Researcher: Which surface of the target, a putative bacterial DnaT-like domain-containing protein, does this helical minibinder cover?

Target: MRYNYSIKQIEVKRMALIVEDGSVVPNADSFQTLADARTTAANIGLTLPVDDTEAEVVLRQGYLNLLQRERSLQGSRISAVQTGIYPRSSVLNNCFPVDPDVIPNEVKLAQLYASDAINSGAETNNVNTGEKLSGFNVQGVYSETYQDGSRQSTNPSIQGVYNSLYPLTKAGYQASPCGGGGGLYRENMGYL

Starting binder: SSDDEEAEEAFAYIERVFDEATESEQELVYRILMSATSPEQMRRSIALVRDFLALALALRAAQ

Predicted complex (target, then binder):
């Protein structure tokens, strides 16, 4: 099946990532620079594509992928026109307020794990023979890694996304020392 | 539906709502779709852009 791209293909000048720094940057497509992403990836053992253009692609995809997790996050966007899940207001990180103009390191780490999962999913798509078209990109490493029929495994980088974002989620707030009771922030716990 | 069919449906959605997006959002959509270097990256980008636009429009409608 061939895609019909009505948008005219134009040779686009390669552009650096447009980093969201908490000020609601127009057209933002990353929470961090390529250089910072490479430094962090090296420090925690993740791999980005060696080619800068390819690495920028997966970082943009990771940035947008985090939108799938927005419903679980504390607080709300500070602008309806921002492109990403952050900046946000009314967020507690393990009971400490997150300023609404700050991008937490946990969010940057989550982007990097999402980018790594997407990069791994591209390789996984190359080996899928019968299920390519059934939402495979969303679950890119799920069952093709394990074909034993008894369970599906979670991509380690998807686990990294969940773990990185957890203290910023409603569930993380509920589990924290300041959550789970009649505190001032009960409404912010995301009941319901 | 299949991955190609899902991507076609997502792209049709993008085409339908593109003019309702802000200039900033339209530019971001162009950057993401035009930077894809393989059909697999393009399918992924299409799905992400579809979700981005759907959310952006929903948030503005709620205001």
């Amino acid at each position: 099946m061939r895609y019909n791209y009505s948008i005219k293909q134009i040779e686009v000048k390669r552009m650096a990532l447009i980093v969201e720094d908490g000020s609601v940057v127009p057209n933002a497509d990353s929470f961090q620079t390529l250089a910072d992403a490479r430094t962090t990836a090296a420090n925690i053992g993740l791999t980005l594509p060696v080619d800068d253009t390819e690495a920028e692609v997966v970082l943009r995809q990771g940035y947008l992928n985090l939108l799938q997790r927005e419903r679980s996050l504390q607080g709300s966007r500070i602008s309806a026109v921002q492109t990403g899940i952050y900046p946000r207001s009314s967020v507690l990180n393990n009971c400490f307020p997150v300023d609404p103009d700050v991008i937490p390191n946990e969010v940057k780490l989550a982007q990097l794990y999402a980018s790594d999962a997407i990069n791994s999913g591209a390789e996984t798509n190359n080996v899928n023979t019968g299920e390519k078209l059934s939402g495979f990109n969303v679950q890119g490493v799920y069952s093709e890694t394990y074909q034993d029929g008894s369970r599906q495994s979670t991509n380690p980088s998807i686990q990294g996304v969940y773990n990185s974002l957890y203290p910023l989620t409603k569930a993380g707030y509920q589990a924290s020392p300041c959550g789970g009771g009649g505190g001032l922030y009960r409404e912010n716990m995301g009941y319901l | 539906s299949s991955d190609d069919e899902e991507a076609e449906e997502a792209f049709a959605y993008i085409e339908r709502v593109f003019d309702e997006a802000t200039e900033s959002e339209q530019e971001l959509v162009y950057r993401i779709l035009m930077s894809a270097t393989s059909p697999e990256q393009m399918r992924r980008s299409i799905a992400l852009v579809r979700d981005f636009l759907a959310l952006a429009l929903a948030l503005r409608a709620a205001q």

Modeller: It covers the target helix carrying R60, Q61 and L64, along with neighbouring loops. All structures here are computed, and each change in binding is a model's estimate for the interface, not a measurement.

Researcher: Each step mutates the best design so far. What do T37->N and F52->Y do?

Modeller: The variant is predicted to bind worse and has no reliable pose. The binder's loop residue T37 originally touches target E54, while F52, in helix 3, rests on target L64, L67 and T83. A hydroxyl may suit that greasy patch poorly, but either mutation could be responsible.

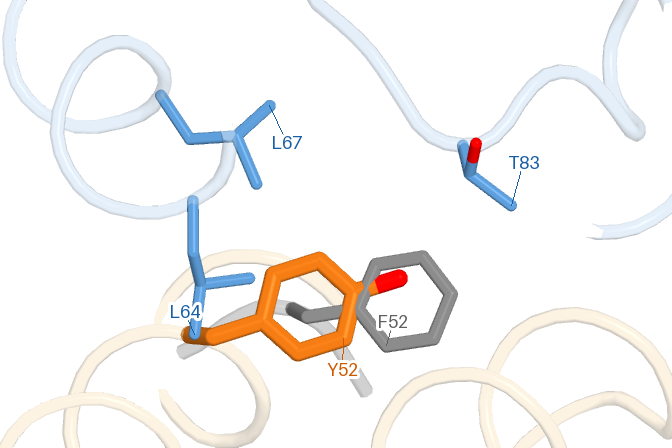
F52->Y beside target L64, L67 and T83, with the old side chain gray, the new one orange and target residues blue. These views use one predicted model apiece and draw its polar contacts as dashes; the description keeps to bonds found in a majority of the models.

Researcher: And D3->V, in helix 1?

Modeller: Predicted binding is essentially unchanged. Neither side chain holds a steady target contact, though the pose shifts and binder Y30 meets target I10. We keep the starting design.

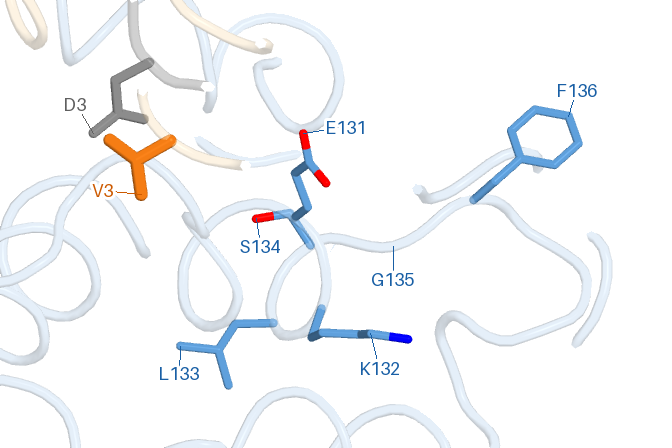
D3->V with target residues E131 to F136.

Researcher: What about S24->I, R43->L and F52->I?

Modeller: Together they are predicted to destabilize the complex, and the pose becomes uncertain. Isoleucine cannot make the side-chain hydrogen bonds that S24, in helix 2, forms with target N27, and it is smaller than F52. Either could matter; R43 has no stable contact to lose.

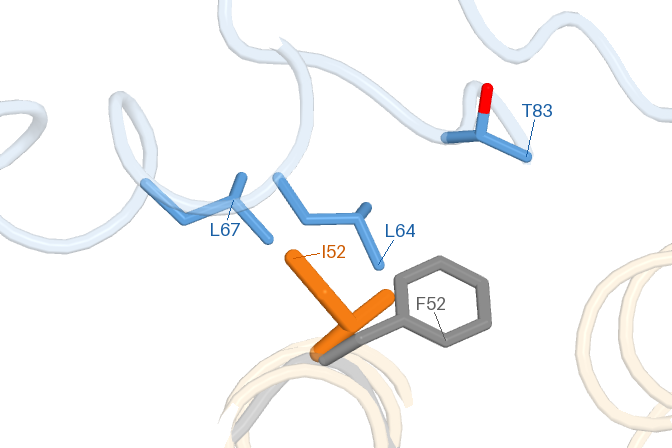
F52->I, overlaid on the earlier pose, with target L64, L67 and T83.

Researcher: How do F11->L, I46->K and F52->L fare?

Modeller: This variant is predicted to bind far worse, with no dependable placement. It removes the rings touching target Y5 and the L64 patch, while charging position 46 might disturb the binder's own packing. F52 seems worth keeping, though it never changes alone.

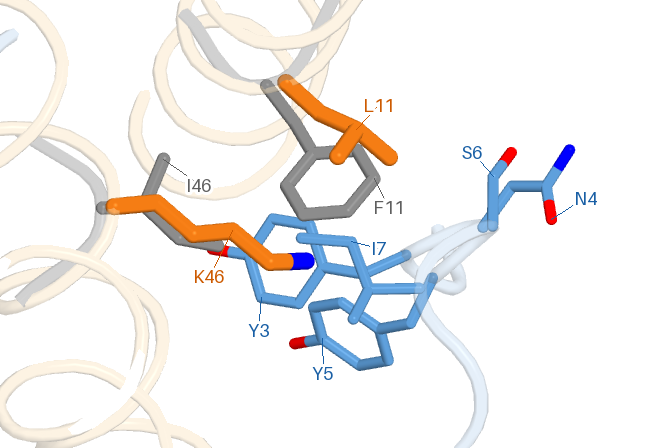
F11->L and I46->K, overlaid on the earlier pose, with target Y3 to I7.

Researcher: What happens with E40->R and L59->R, both in helix 3?

Modeller: They are predicted to stabilize the complex, giving a new best design so far. Unlike glutamate, R40 hydrogen-bonds to the backbone of target G121. R59 lies against target R77 as leucine did, despite their like charges. The new bond may help, but the pose also moves, and neither mutation is isolated.

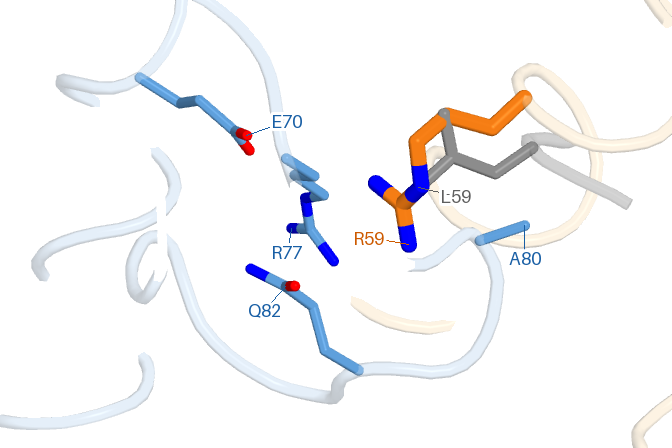
L59->R with target E70, R77, A80 and Q82.

Researcher: Then R40->F, L48->I and L55->I?

Modeller: The prediction is for worse binding. F40 loses the bond to target G121; I48 still touches target Q61 and L64 but no longer N65; I55 stays on target L67. Binder Q41 also loses its backbone bond to Q61. Contacts gained elsewhere apparently fail to compensate.

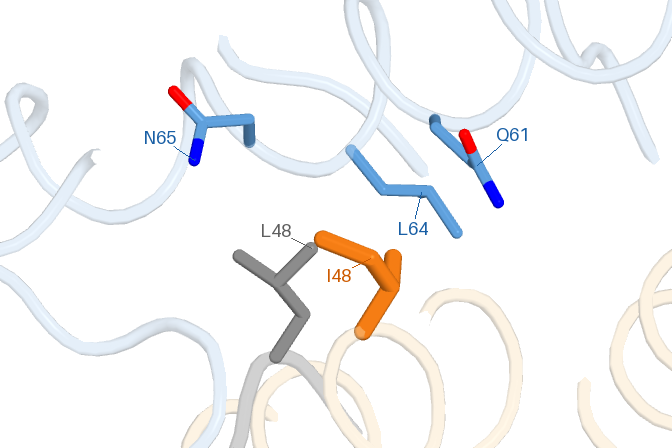
L48->I with target Q61, L64 and N65.

Researcher: What does I32->Y do in helix 2?

Modeller: It is predicted to bind far better and becomes the best design so far. Isoleucine touches only target L64, whereas tyrosine also reaches D29 and R60 and hydrogen-bonds to the R60 backbone. In the shifted pose, binder S35 bonds to R60 too. The longer side chain plausibly fills this site more fully.

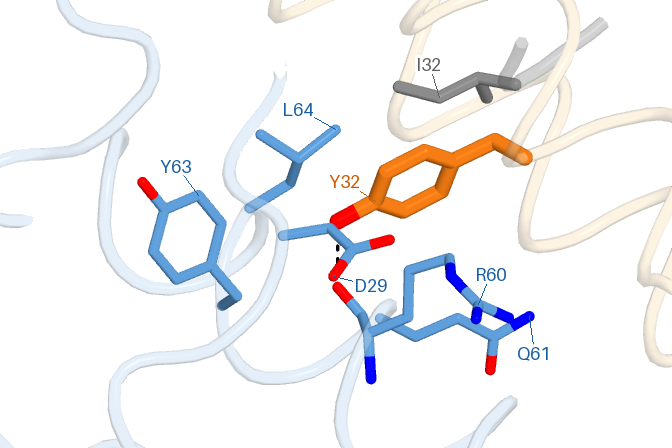
I32->Y with target D29, R60, Q61 and L64.

Researcher: And F18->T, R31->M and D51->T?

Modeller: They are predicted to destabilize the complex greatly. R31, in helix 2, forms a salt bridge with target D29, bonds to the A16 backbone and lies against M15 and I18. Methionine keeps none of this, making it the likeliest cause. T18 gains a bond to target Y5, while position 51 loses only glancing contact.

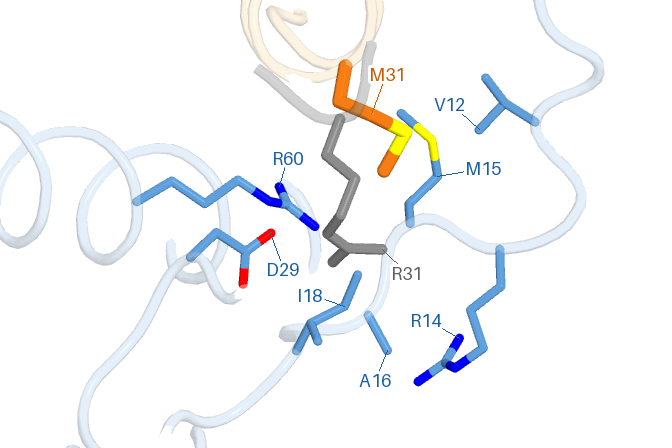
R31->M with target M15, A16, I18, D29 and R60.

Researcher: What about Y32->M?

Modeller: Predicted binding barely moves, so tyrosine stays. Methionine gives up the hydrogen bond and the contact with target D29, but lies along R60, Q61 and L64. That suggests reach and packing matter more here than the hydroxyl.

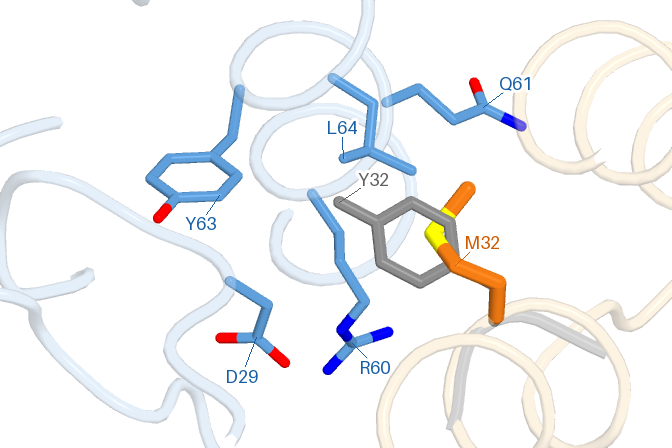
Y32->M with target D29, R60, Q61 and L64.

Researcher: How about D19->M, R31->E and R40->N?

Modeller: Much worse binding is predicted, and no trustworthy pose emerges. Neither D19 nor R40 has a steady contact in the best design so far. Suspicion therefore falls on E31, which would set a negative charge against target D29.

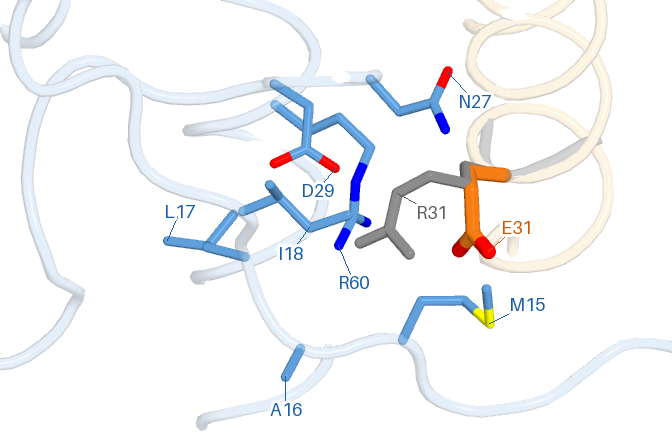
R31->E, overlaid on the earlier pose, with target M15, A16, D29 and R60.

Researcher: What comes of Y30->H, Y32->M and R44->Q?

Modeller: The combination is predicted to bind better, and all of it carries forward. H30 lets go of target I10, Q44 only grazes target Q61 and I118 where arginine packed, and M32 lies along R60, Q61 and L64. Binder T37 picks up target E54. These contacts do not readily explain the gain, and M32 alone was neutral.

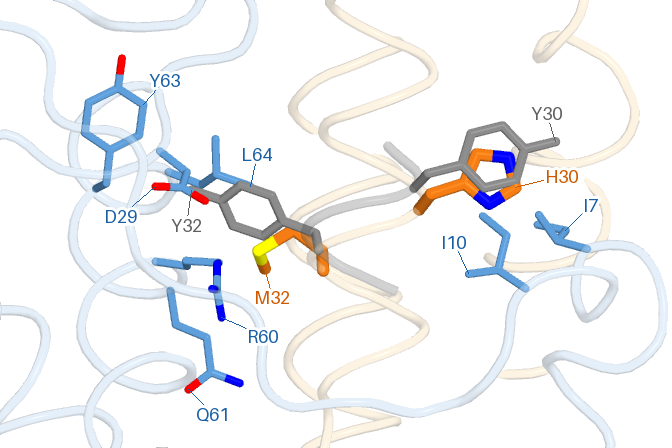
Y32->M and Y30->H with target I10, R60, Q61 and L64.

Researcher: And Q44->K, S45->D and R59->Y, all in helix 3?

Modeller: This set is predicted to destabilize the complex severely. Yet K44 and Y59 gain backbone hydrogen bonds to target I118 and R77 respectively, and D45 keeps serine's bond to Q61. Binder Q41 does lose its backbone bond to Q61. Burying aspartate's charge might be costly, but the cause is unclear.

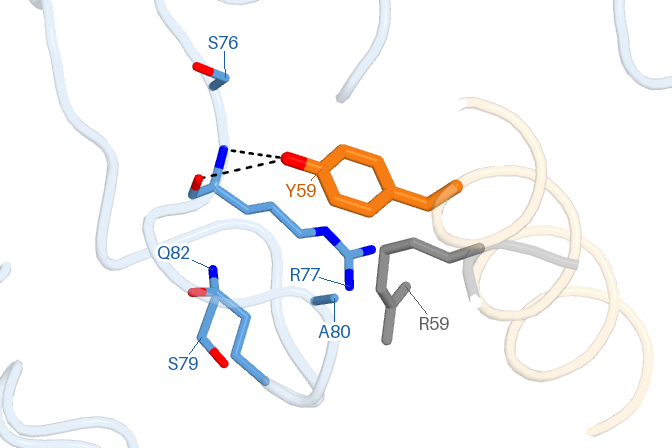
R59->Y with target R77, A80 and Q82.

Researcher: What about R31->M, Q44->H and R59->D?

Modeller: They are predicted to bind far worse. M31 touches target M15 and R60 but lacks arginine's salt bridge and backbone bond. H44 skims the surface like glutamine, and D59 loses target R77 despite their opposite charges. The loss of R31 is again a plausible contributor.

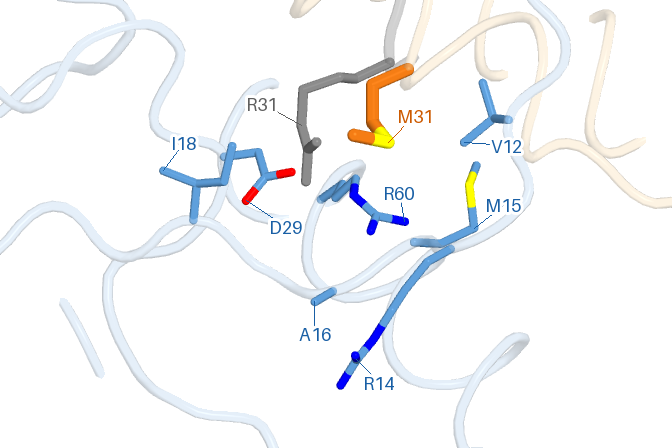
R31->M with target M15, A16, D29 and R60.

Researcher: What does L48->Y do?

Modeller: It makes no appreciable difference to predicted binding, so leucine stays. Tyrosine retains target Q61, L64 and N65, reaches I118 and hydrogen-bonds to N65. The site seems to accept a ring without rewarding it.

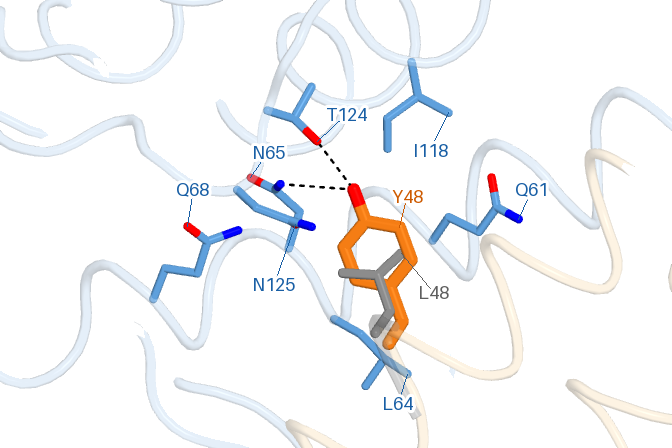
L48->Y with target Q61, L64, N65 and I118.

Researcher: And L33->D, A47->S and L48->F?

Modeller: Here the design is predicted to bind much worse. F48 packs much as tyrosine does, and S47 stays clear of the target. D33 touches target Y3, but replacing leucine with a charge may unsettle the binder's fold, an inference the contacts cannot confirm.

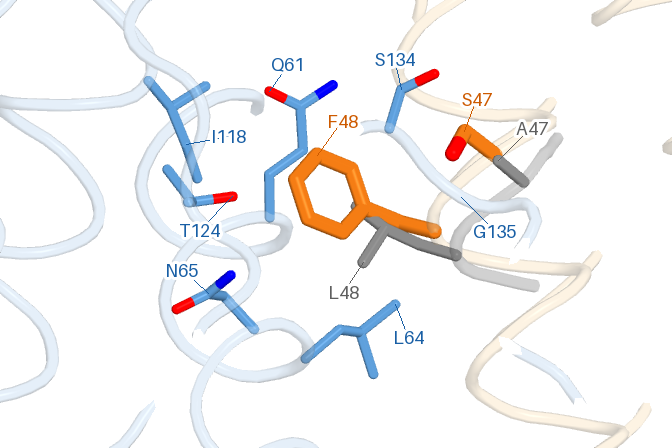
L48->F and A47->S with target Q61, L64, N65 and I118.

Researcher: How do H30->R, R40->E and A47->V fare?

Modeller: Predicted stability stays about level, and they are not kept. Positions 30 and 47 have no lasting contact before or after. E40 drops arginine's contact and backbone bond with target A122, so that interaction looks dispensable, unless new contacts with target Y5 and M15 offset it.

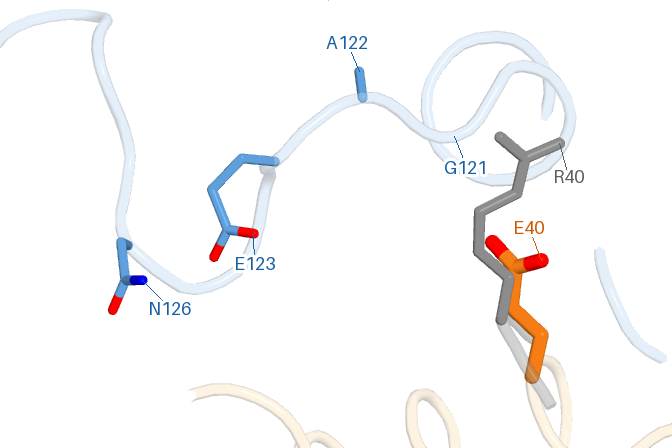
R40->E with target G121, A122, E123 and N126.

Researcher: What about L28->N and L48->Q?

Modeller: The pair is predicted to destabilize the complex strongly. L28, in helix 2, rests on target L64 and T83, whereas asparagine leaves L64 and merely brushes T83. Q48 loses target Q61 but bonds to N65 and N125. Those bonds probably cannot replace the nonpolar cover around L64.

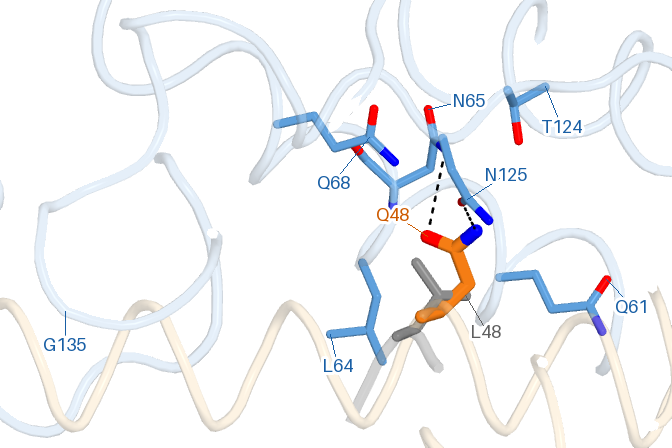
L48->Q with target Q61, L64, N65 and N125.

Researcher: Which design is best overall?

Modeller: The one carrying Y30->H, I32->M, E40->R, R44->Q and L59->R. It is predicted to bind far better than the start, with a confidently modelled interface.

Final binder: SSDDEEAEEAFAYIERVFDEATESEQELVHRMLMSATSPRQMRQSIALVRDFLALALARRAAQ

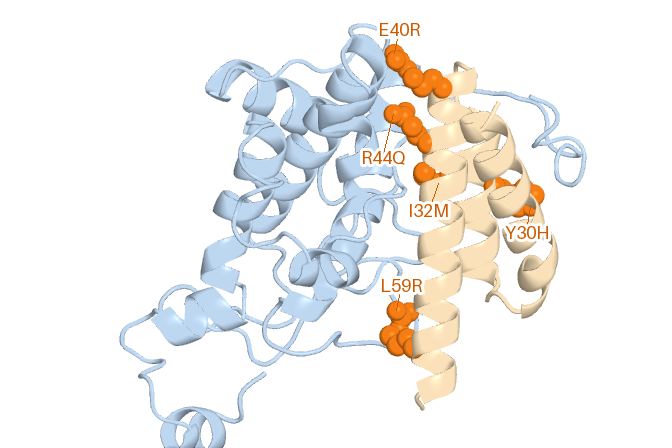
The final complex, with the target pale blue, the binder pale orange and side chains that differ from the start as orange spheres.

Researcher: So what does this target want from a binder?

Modeller: The predictions favor nonpolar cover around target L64, supplied by binder L28, L48 and F52, with tyrosine or methionine at 32 reaching toward target R60. Position 48 also tolerates tyrosine. They favor arginine at binder 31, paired with target D29 and the A16 backbone. Binder S24, S35 and S45 add hydrogen bonds to target N27, R60 and Q61, while position 40 looks more forgiving.

They argue against replacing R31 or F52, making binder positions 28 and 48 polar together, or adding charge at 33, 45 or 46, although these warnings all come from combined mutations. Extra hydrogen bonds alone do not reliably improve predicted binding.